# Fitting a helical minibinder to RadC

The chosen site on the bacterial DNA repair protein RadC posed a mixed chemical problem. It combined an arginine-rich helix, a loop of prolines and aromatic rings, and a patch of largely nonpolar side chains. A binder had to cover oily surface without stranding the charges nearby.

Target sequence: MAADGTPRGNRRARLVTLRLIRETAFPAPDGYRKERAAIRSPRDVFAFMAPFAAREIAESFWILPLDSQHRLIGAGPTVITRGILNSSLVHPREVFCAAIVASAAAVILSHNHPSGDPTPSSDDRIVTEQLVAAGRLLDIPVHDHIIIGADRYVSFAEAGLL

Starting binder, a pair of helices joined by a loop: GLSLAEKQYQQQKELLKALYYYIYKFFDDDDAYADEEILKKIKKLYKAYKKAREIFYELLEEEEEEEEEEEEEEEN

In silico complex, binder last:
Amino acid sequence: MAADGTPRGNRRARLVTLRLIRETAFPAPDGYRKERAAIRSPRDVFAFMAPFAAREIAESFWILPLDSQHRLIGAGPTVITRGILNSSLVHPREVFCAAIVASAAAVILSHNHPSGDPTPSSDDRIVTEQLVAAGRLLDIPVHDHIIIGADRYVSFAEAGLL
Amino acid sequence: GLSLAEKQYQQQKELLKALYYYIYKFFDDDDAYADEEILKKIKKLYKAYKKAREIFYELLEEEEEEEEEEEEEEEN
Repeated sequence: MAADGTPRGNRRARLVTLRLIRETAFPAPDGYRKERAAIRSPRDVFAFMAPFAAREIAESFWILPLDSQHRLIGAGPTVITRGILNSSLVHPREVFCAAIVASAAAVILSHNHPSGDPTPSSDDRIVTEQLVAAGRLLDIPVHDHIIIGADRYVSFAEAGLL
Repeated sequence: GLSLAEKQYQQQKELLKALYYYIYKFFDDDDAYADEEILKKIKKLYKAYKKAREIFYELLEEEEEEEEEEEEEEEN
């Protein structure tokens, strides 16, 4: 019991602490009433990712964990790797552990090309194929991979590369 | 003592530790993607983890509602 003597004050402080743990450690489950951003198209991903990609001077790789209603879980993308200039060393274990922590029903992959040219490399296609295969096995499908260039993007789904 | 919400939070942590271990094991060797028993365990643990999170949020909502009702009664 707190020295200032109010059980209500102690209870409220405890609830605030548990709420902070909920919001930072374990994003809300599917269907919870908290507002989430809808991701309806590759252009929505590009618009959402553009400010995060603009802050990078080297190649970085993110996932966007999605709930069962195709809405973004959490306040922003989840970083898998940061600051790698050549082909990303993105491993399925890192991607899917991040997806599981978020309780994702699906994921969208994204990375930037600092050159400004969003054309997929052969390594980009290989890693995407590996992640798609792993997602199928785990029942956490990869819905798309969006490469961020300067003022342009490439969607693997739109390009027929999934 | 510890609230039900705090106990559920501890269960989520234990489930995540197990998930992390089995995900790394599943992707770790040359036989990756072939161990159906590990894959089945991952899927079962993930279902349990998602359920534990739902219960945690429900318990927190109940505690928040009780706090609001007590505040209203004291203000009246």

All structures and effects described here were predictions from a structural model, plausible but untested. Each step made several changes to the baseline, the best binder up to that point, so no change was examined alone.

## Step 1

With Leu16Pro + Ile42Val + Glu54Lys + Glu61Arg, the binder was predicted to rank far below the baseline. Leu16, in helix 1, had rested on target Phe26 and Val101, whereas proline only grazed target Ala25. Proline lacks a backbone NH and probably also disturbed the helix. In helix 2, Val42 scarcely reached target Leu138, and Lys54 gave up target Pro29.

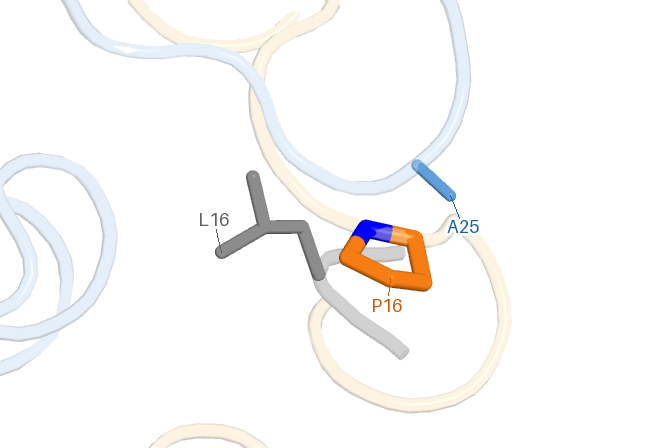
Leu16Pro near target Ala25, with the old binder overlaid on the new pose (old side chain gray, new orange, target residues blue). In every panel, a dashed line is a polar contact in that particular model; the text follows the consensus of the predictions, so the two can differ.

## Step 2

Predicted binding after Tyr9Phe + Gln12Gly + Phe56Lys + Glu61Gln was greatly reduced. In helix 1, Phe9 kept the tyrosine's contacts with target Ile21 and Phe26, but glycine at 12 may have loosened the helix. In helix 2, Phe56 had lain against target Arg22; lysine instead hydrogen-bonded to the backbone of target Ile21 and Phe26, and the binder shifted position.

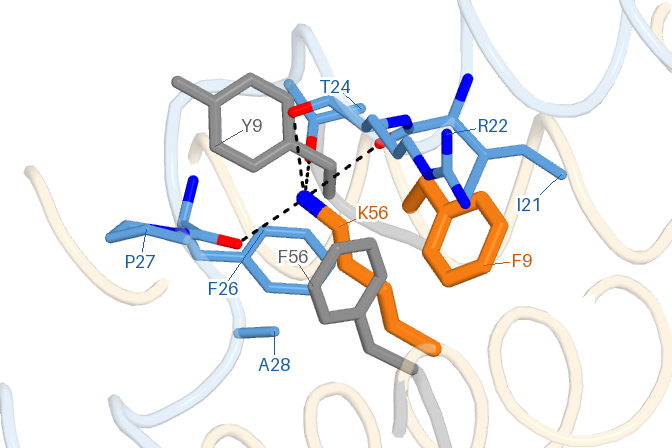
Phe56Lys and Tyr9Phe near target Ile21, Arg22 and Phe26, with the old binder overlaid on the new pose.

## Step 3

When Gln12Glu + Leu19Ala + Lys43Arg + Glu71Leu was made, modelled recognition of the target deteriorated. Alanine at 19, in helix 1, no longer reached target Ile100. In helix 2, Arg43 kept a backbone hydrogen bond to target Leu137 but lost the lysine's salt bridge to target Asp139, while Leu71 could not pair with the charge of target Arg12.

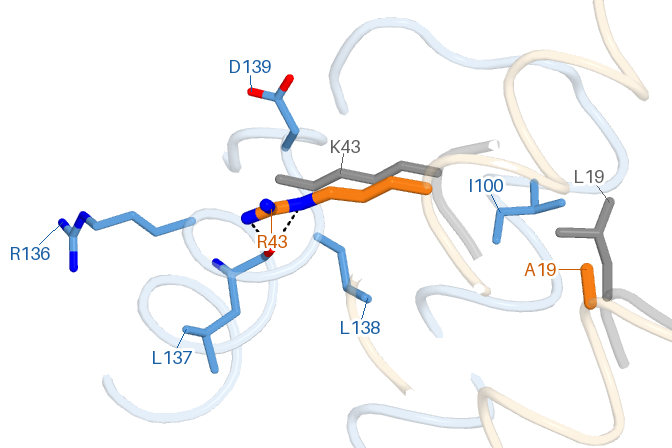
Lys43Arg and Leu19Ala near target Ile100, Leu137 and Asp139.

## Step 4

The Tyr20Trp + Tyr24Ala + Tyr49His + Arg53Leu variant was expected to bind more weakly than the baseline. In helix 1, Trp20 added contact with target Val101, but Ala24 surrendered a hydrogen bond to target Glu94 and most of the packing on target Arg93 and Cys97. In helix 2, His49 found new polar partners, whereas nonpolar Leu53 lost hydrogen bonds to target Pro27 and Ser103. The losses apparently outweighed the gains.

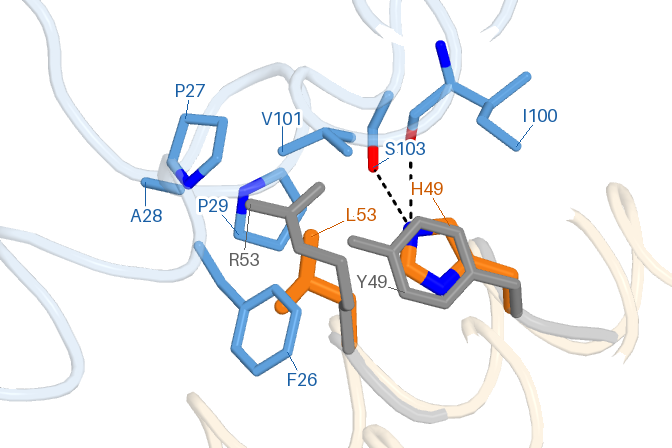
Arg53Leu and Tyr49His near target Phe26, Pro27, Ile100 and Ser103.

## Step 5

The computed outcome for Phe27Trp + Leu39Phe + Tyr57Met + Glu61Leu was a large loss against the baseline. The bulkier Trp27 and Phe39 kept their predecessors' partners around target Leu138. Tyr57, in helix 2, had spread across target Ala28, Pro29 and Tyr32 and hydrogen-bonded to the target backbone. Methionine, with neither ring nor hydroxyl, touched only target Arg22, making it the likeliest cause.

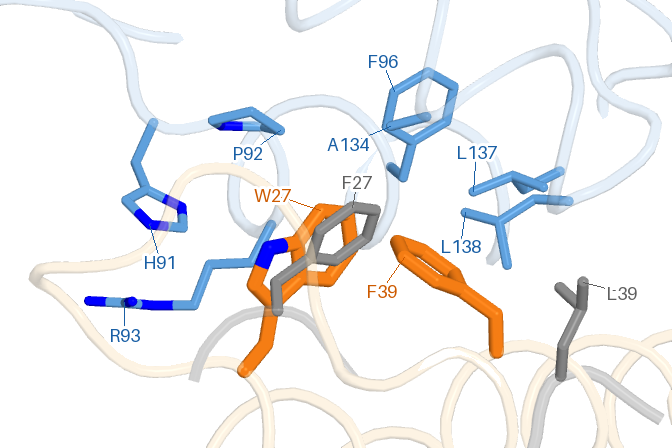
Phe27Trp and Leu39Phe near target Pro92, Arg93, Leu137 and Leu138.

## Step 6

In the presence of Lys43Arg + Tyr49Asn + Glu67Met + Glu74Lys, predicted binding was sharply diminished. No reliable complex emerged, so the cause remained uncertain. These helix 2 positions had supplied a hydrogen bond to target Val101 and salt bridges to target Asp139, Arg11, Arg12 and Arg8.

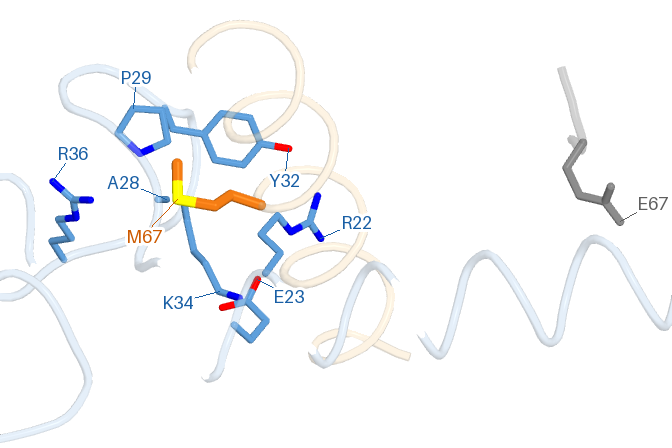
Glu67Met, with the variant overlaid on the earlier pose, shown with target Arg22, Glu23 and Tyr32.

## Step 7

With Glu63Asp + Glu64Lys + Glu67Arg + Glu71Ser, the binder was predicted to rank alongside the baseline, which was retained. Salt bridges from the far end of helix 2 to target Arg11, Arg12 and Arg19 vanished, the pose moved, and Lys64 approached the like charge of target Arg33. This tolerance suggested that those ion pairs contributed little, perhaps because water competes well for exposed charges.

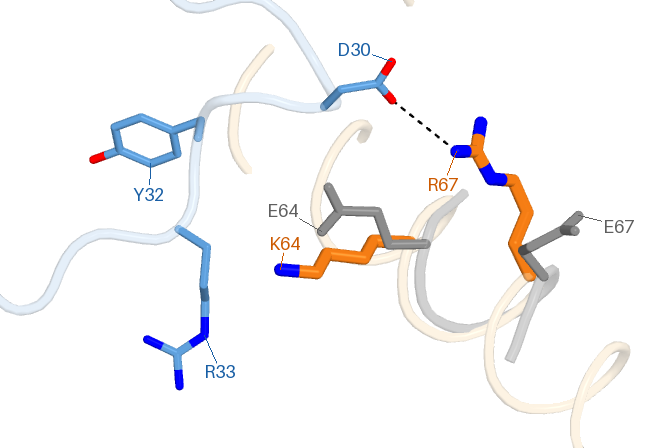
Glu67Arg and Glu64Lys near target Asp30, Tyr32 and Arg33, with the old binder overlaid on the new pose.

## Step 8

Predicted binding after Gln12Met + Ile23Leu + Leu39Ile + Glu54Trp was improved. In helix 1, Met12 settled against target Phe26, which glutamine had only brushed, and Leu23 exchanged target Arg93 and Leu138 for Phe96. In helix 2, Ile39 kept only target Leu137, but Trp54 extended from target Pro29 across Gly31 and Tyr32. Broader nonpolar coverage plausibly explained the gain. This variant became the baseline.

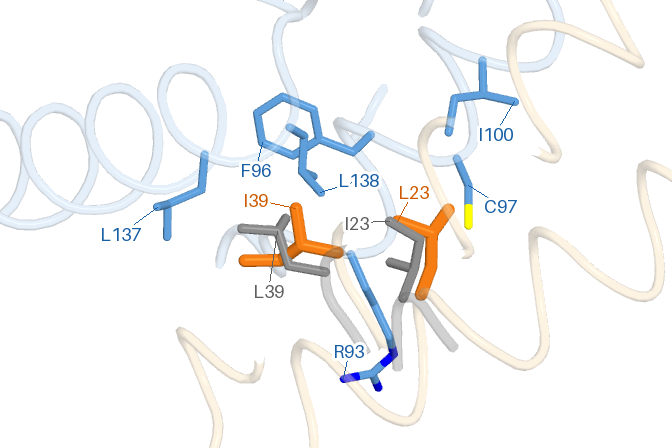
Ile23Leu and Leu39Ile near target Phe96, Cys97, Ile100 and Leu137.

## Step 9

When Met12Glu + Tyr49Asn + Phe56Leu + Glu63Tyr was made, modelled recognition deteriorated severely, leaving no dependable pose. Met12 and Tyr49 had both covered target Phe26, and Phe56 had covered target Leu18 and Arg22. Bringing polar groups up to the Phe26 ring may have been costly, although no new contacts could confirm this.

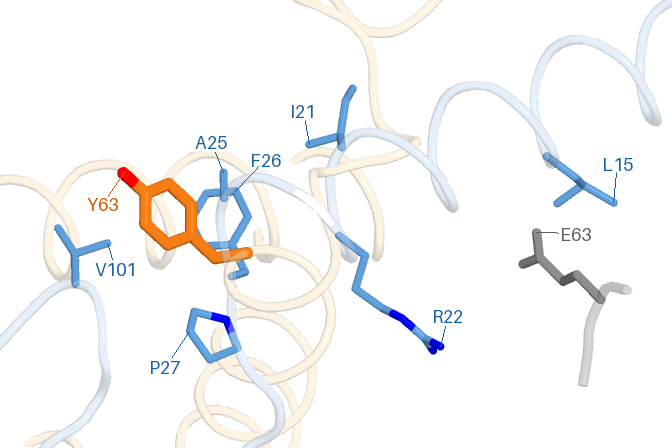
Glu63Tyr, with the variant overlaid on the earlier pose, shown with target Leu15, Arg22 and Phe26.

## Step 10

The Asp31Glu + Ile39Leu + Trp54Lys + Leu60Ile variant was expected to bind more weakly than the baseline. Position 31, in the connecting loop, stayed clear of the target, and position 39 kept target Leu137. Lys54, however, merely skimmed target Pro29, and the β-branched Ile60 lost target Arg19. Reduced coverage by helix 2 was the probable explanation.

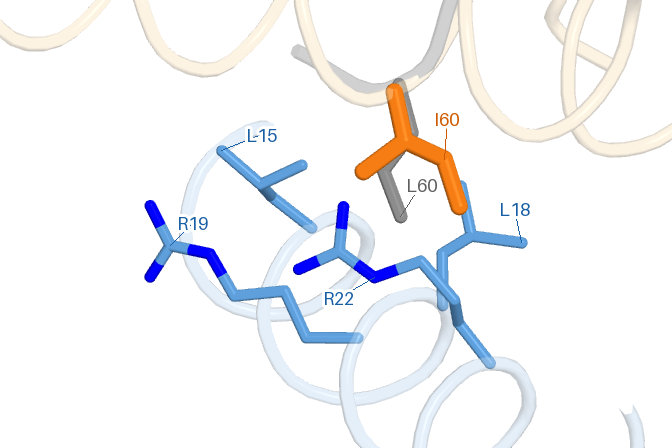
Leu60Ile near target Leu18, Arg19 and Arg22.

## Step 11

The computed outcome for Leu2Trp + Tyr49Leu + Arg53Asn + Glu61Asp was a gain over the baseline. Trp2, near the amino terminus, made no lasting contact. In helix 2, Leu49 largely withdrew from the target, and Asn53 kept only the hydrogen bond to the target Pro27 backbone. Glu61 had met just target Tyr32; the shorter aspartate also formed salt bridges with target Arg19, Arg22 and Arg33. Placing an acid within this positive cluster may have driven the gain. The variant became the baseline.

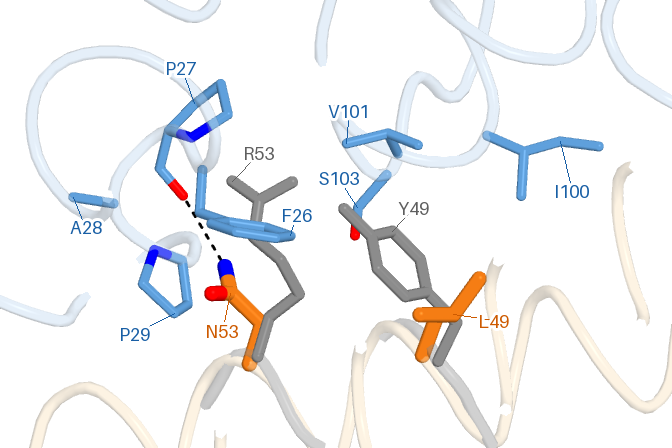
Arg53Asn and Tyr49Leu near target Pro27, Ile100, Val101 and Ser103.

## Step 12

In the presence of Leu23Phe + Tyr46Leu + Glu64Met + Glu70Gln, predicted binding was greatly diminished. Phe23 reached additional nonpolar partners, while Met64 and Gln70 gave up salt bridges. Tyr46, in helix 2, had packed against target Ile100 and Ile140 and hydrogen-bonded to the backbone of target Ser103 and Ala104. Leucine retained only Ile100, suggesting that this spot called for a long ring with a polar tip.

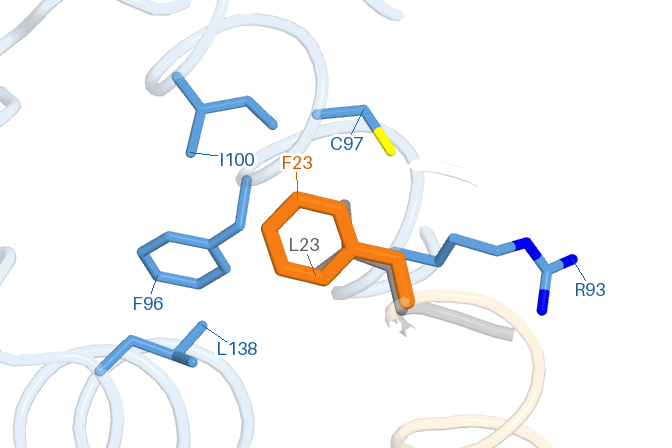
Leu23Phe near target Phe96, Cys97, Ile100 and Leu138.

## Step 13

With Ala5Ile + Trp54Arg + Leu60Ile + Glu67Leu, the binder was predicted to rank far below the baseline. Ile5, in helix 1, gained target Leu18, but binder Glu6 and Tyr9 lost it. Arg54 abandoned target Gly31 and Tyr32, and Ile60 again missed target Arg19, echoing step 10. Leu67 lay among target arginines without balancing their charge, though step 7 argued against blaming lost ion pairs alone.

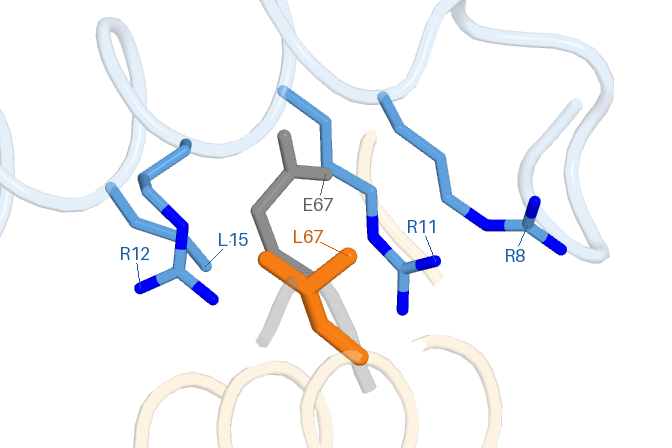
Glu67Leu near target Arg8, Arg11 and Arg12.

## Step 14

Predicted binding after Ala5Tyr + Ile39Met + Asn53Phe + Leu60Phe was steeply reduced, and the binder could not be placed with confidence. Phe53 could not reproduce asparagine's side-chain hydrogen bonding, and a ring at 60 may have fitted poorly where leucine had met target Leu18, Arg19 and Arg22. Both explanations remained conjectural.

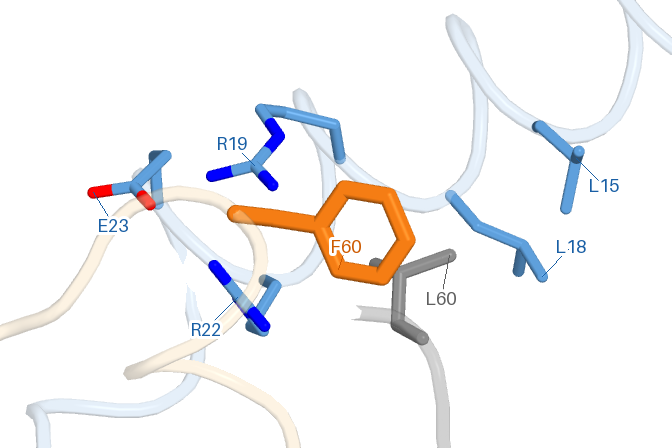
Leu60Phe, with the variant overlaid on the earlier pose, near target Leu18, Arg19 and Arg22.

## Step 15

When Ile39Val + Glu58Ile + Glu71Ile + Glu74Phe was made, modelled recognition deteriorated markedly, with no trustworthy pose. In helix 2, Ile39 and Glu58 had been peripheral, while Glu71 and Glu74 had paired with target Arg12 and Arg8. Oily groups suit such charged surroundings poorly, but the old contacts did not explain so large a loss.

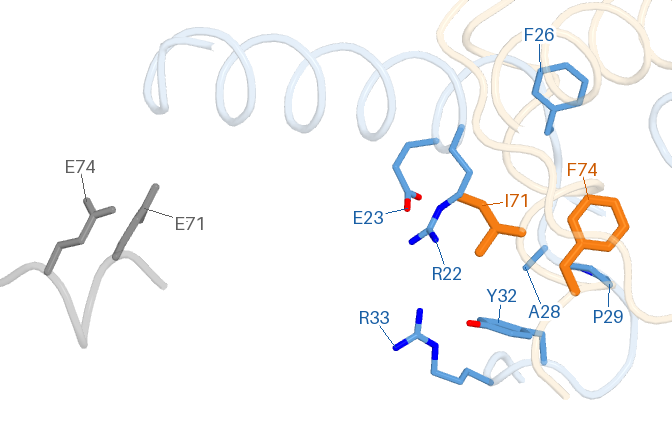
Glu74Phe and Glu71Ile, with the variant overlaid on the earlier pose, shown with target Arg22, Phe26 and Tyr32.

## Step 16

The Gly1Gln + Leu23Glu + Asp28Gln + Glu67Trp variant was expected to bind far more weakly than the baseline, and it yielded no credible complex. In helix 1, Leu23 had sat against target Phe96 and Cys97, where burying a carboxylate would probably be expensive. The changes also removed the acids through which Asp28 had paired with target Arg93, and Glu67 with target Arg8 and Arg11.

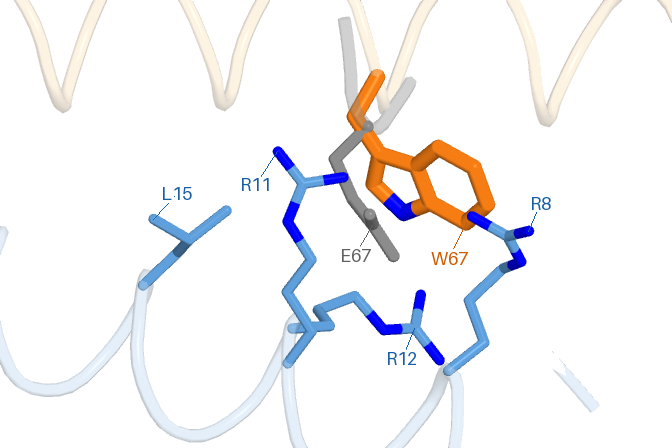
Glu67Trp, with the variant overlaid on the earlier pose, near target Arg8, Arg11 and Arg12.

## Step 17

The computed outcome for Gly1Ser + Met12Gln + Tyr20Lys + Trp54Lys was a large loss against the baseline. In helix 1, Gln12 and Lys20 still touched target Phe26 and Cys97, respectively, but with more polar side chains. Lys54 held only target Pro29, again suggesting that a flexible cation could not replace the broad indole ring on this loop.

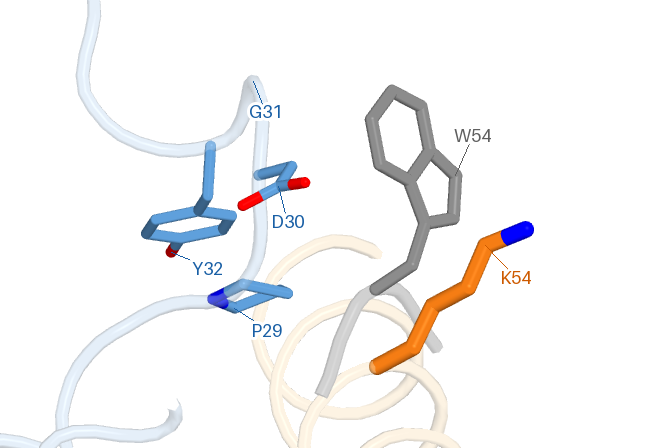
Trp54Lys near target Pro29, Gly31 and Tyr32.

## Step 18

In the presence of Lys43Arg + Tyr57Thr + Glu64Thr + Glu70Gln, predicted binding was strongly diminished. Arg43 again missed target Asp139, and Thr64 and Gln70 lost their ion pairs. Thr57 kept some packing but none of the tyrosine's hydrogen bonds, nor its contacts with target Phe26, Pro27 and Ala28. As in step 5, the loop seemed to need the full tyrosine.

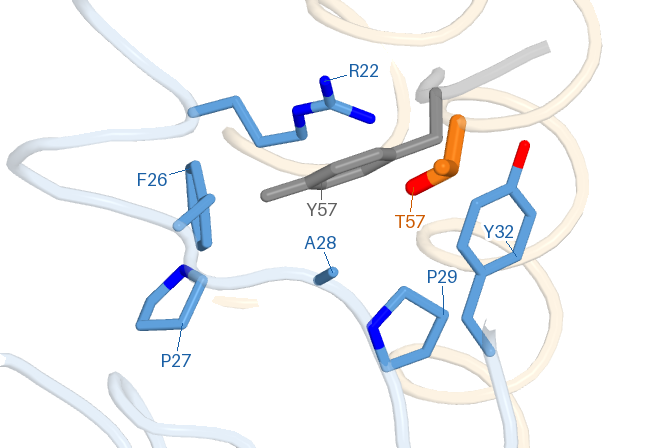
Tyr57Thr near target Arg22, Phe26, Pro29 and Tyr32.

## The resulting binder

The best design came from step 11 and also carried the changes of step 8. It was predicted to bind far better than the starting binder, with a confidently modelled interface.

Final sequence: GWSLAEKQYQQMKELLKALYYYLYKFFDDDDAYADEEIIKKIKKLYKALKKANWIFYELLDEEEEEEEEEEEEEEN

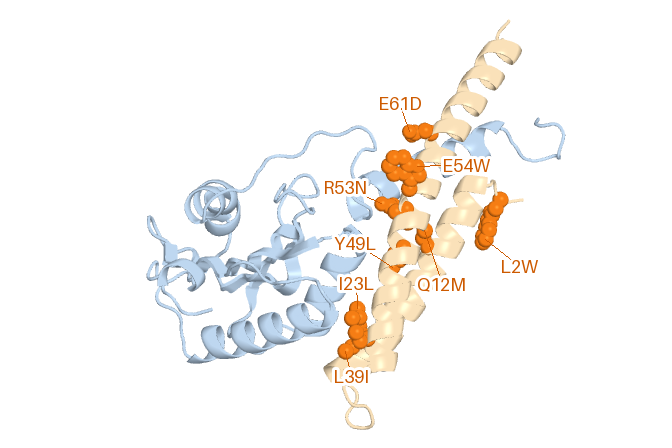
The final complex, with the target pale blue, the binder pale orange and side chains differing from the start as orange spheres.

## What the predictions favored

On the target loop from Phe26 to Tyr32, the predictions favored broad rings: binder Trp54 for coverage and Tyr57 for both packing and backbone hydrogen bonds. Binder Asn53 added a polar link, and Met12 and Leu16 covered target Phe26.

Around target Phe96, Cys97, Ile100 and Leu138, they favored nonpolar binder side chains, namely Leu19, Leu23, Phe27 and Ile42. At the rim, binder Tyr46 bonded to the target backbone and Lys43 paired with target Asp139.

Among the target's arginines, the favored arrangement was binder Asp61 between Arg19, Arg22 and Arg33, with binder Leu60 packed alongside. Some glutamates farther along helix 2 seemed less important, although variants with oily replacements there fared poorly.

Because changes came in groups, these preferences remained inferences. The predictions argued against proline or glycine within binder helix 1, a charge at 23, arginine at 43, cations at 54, isoleucine or phenylalanine at 60, and replacing either Tyr46 or Tyr57.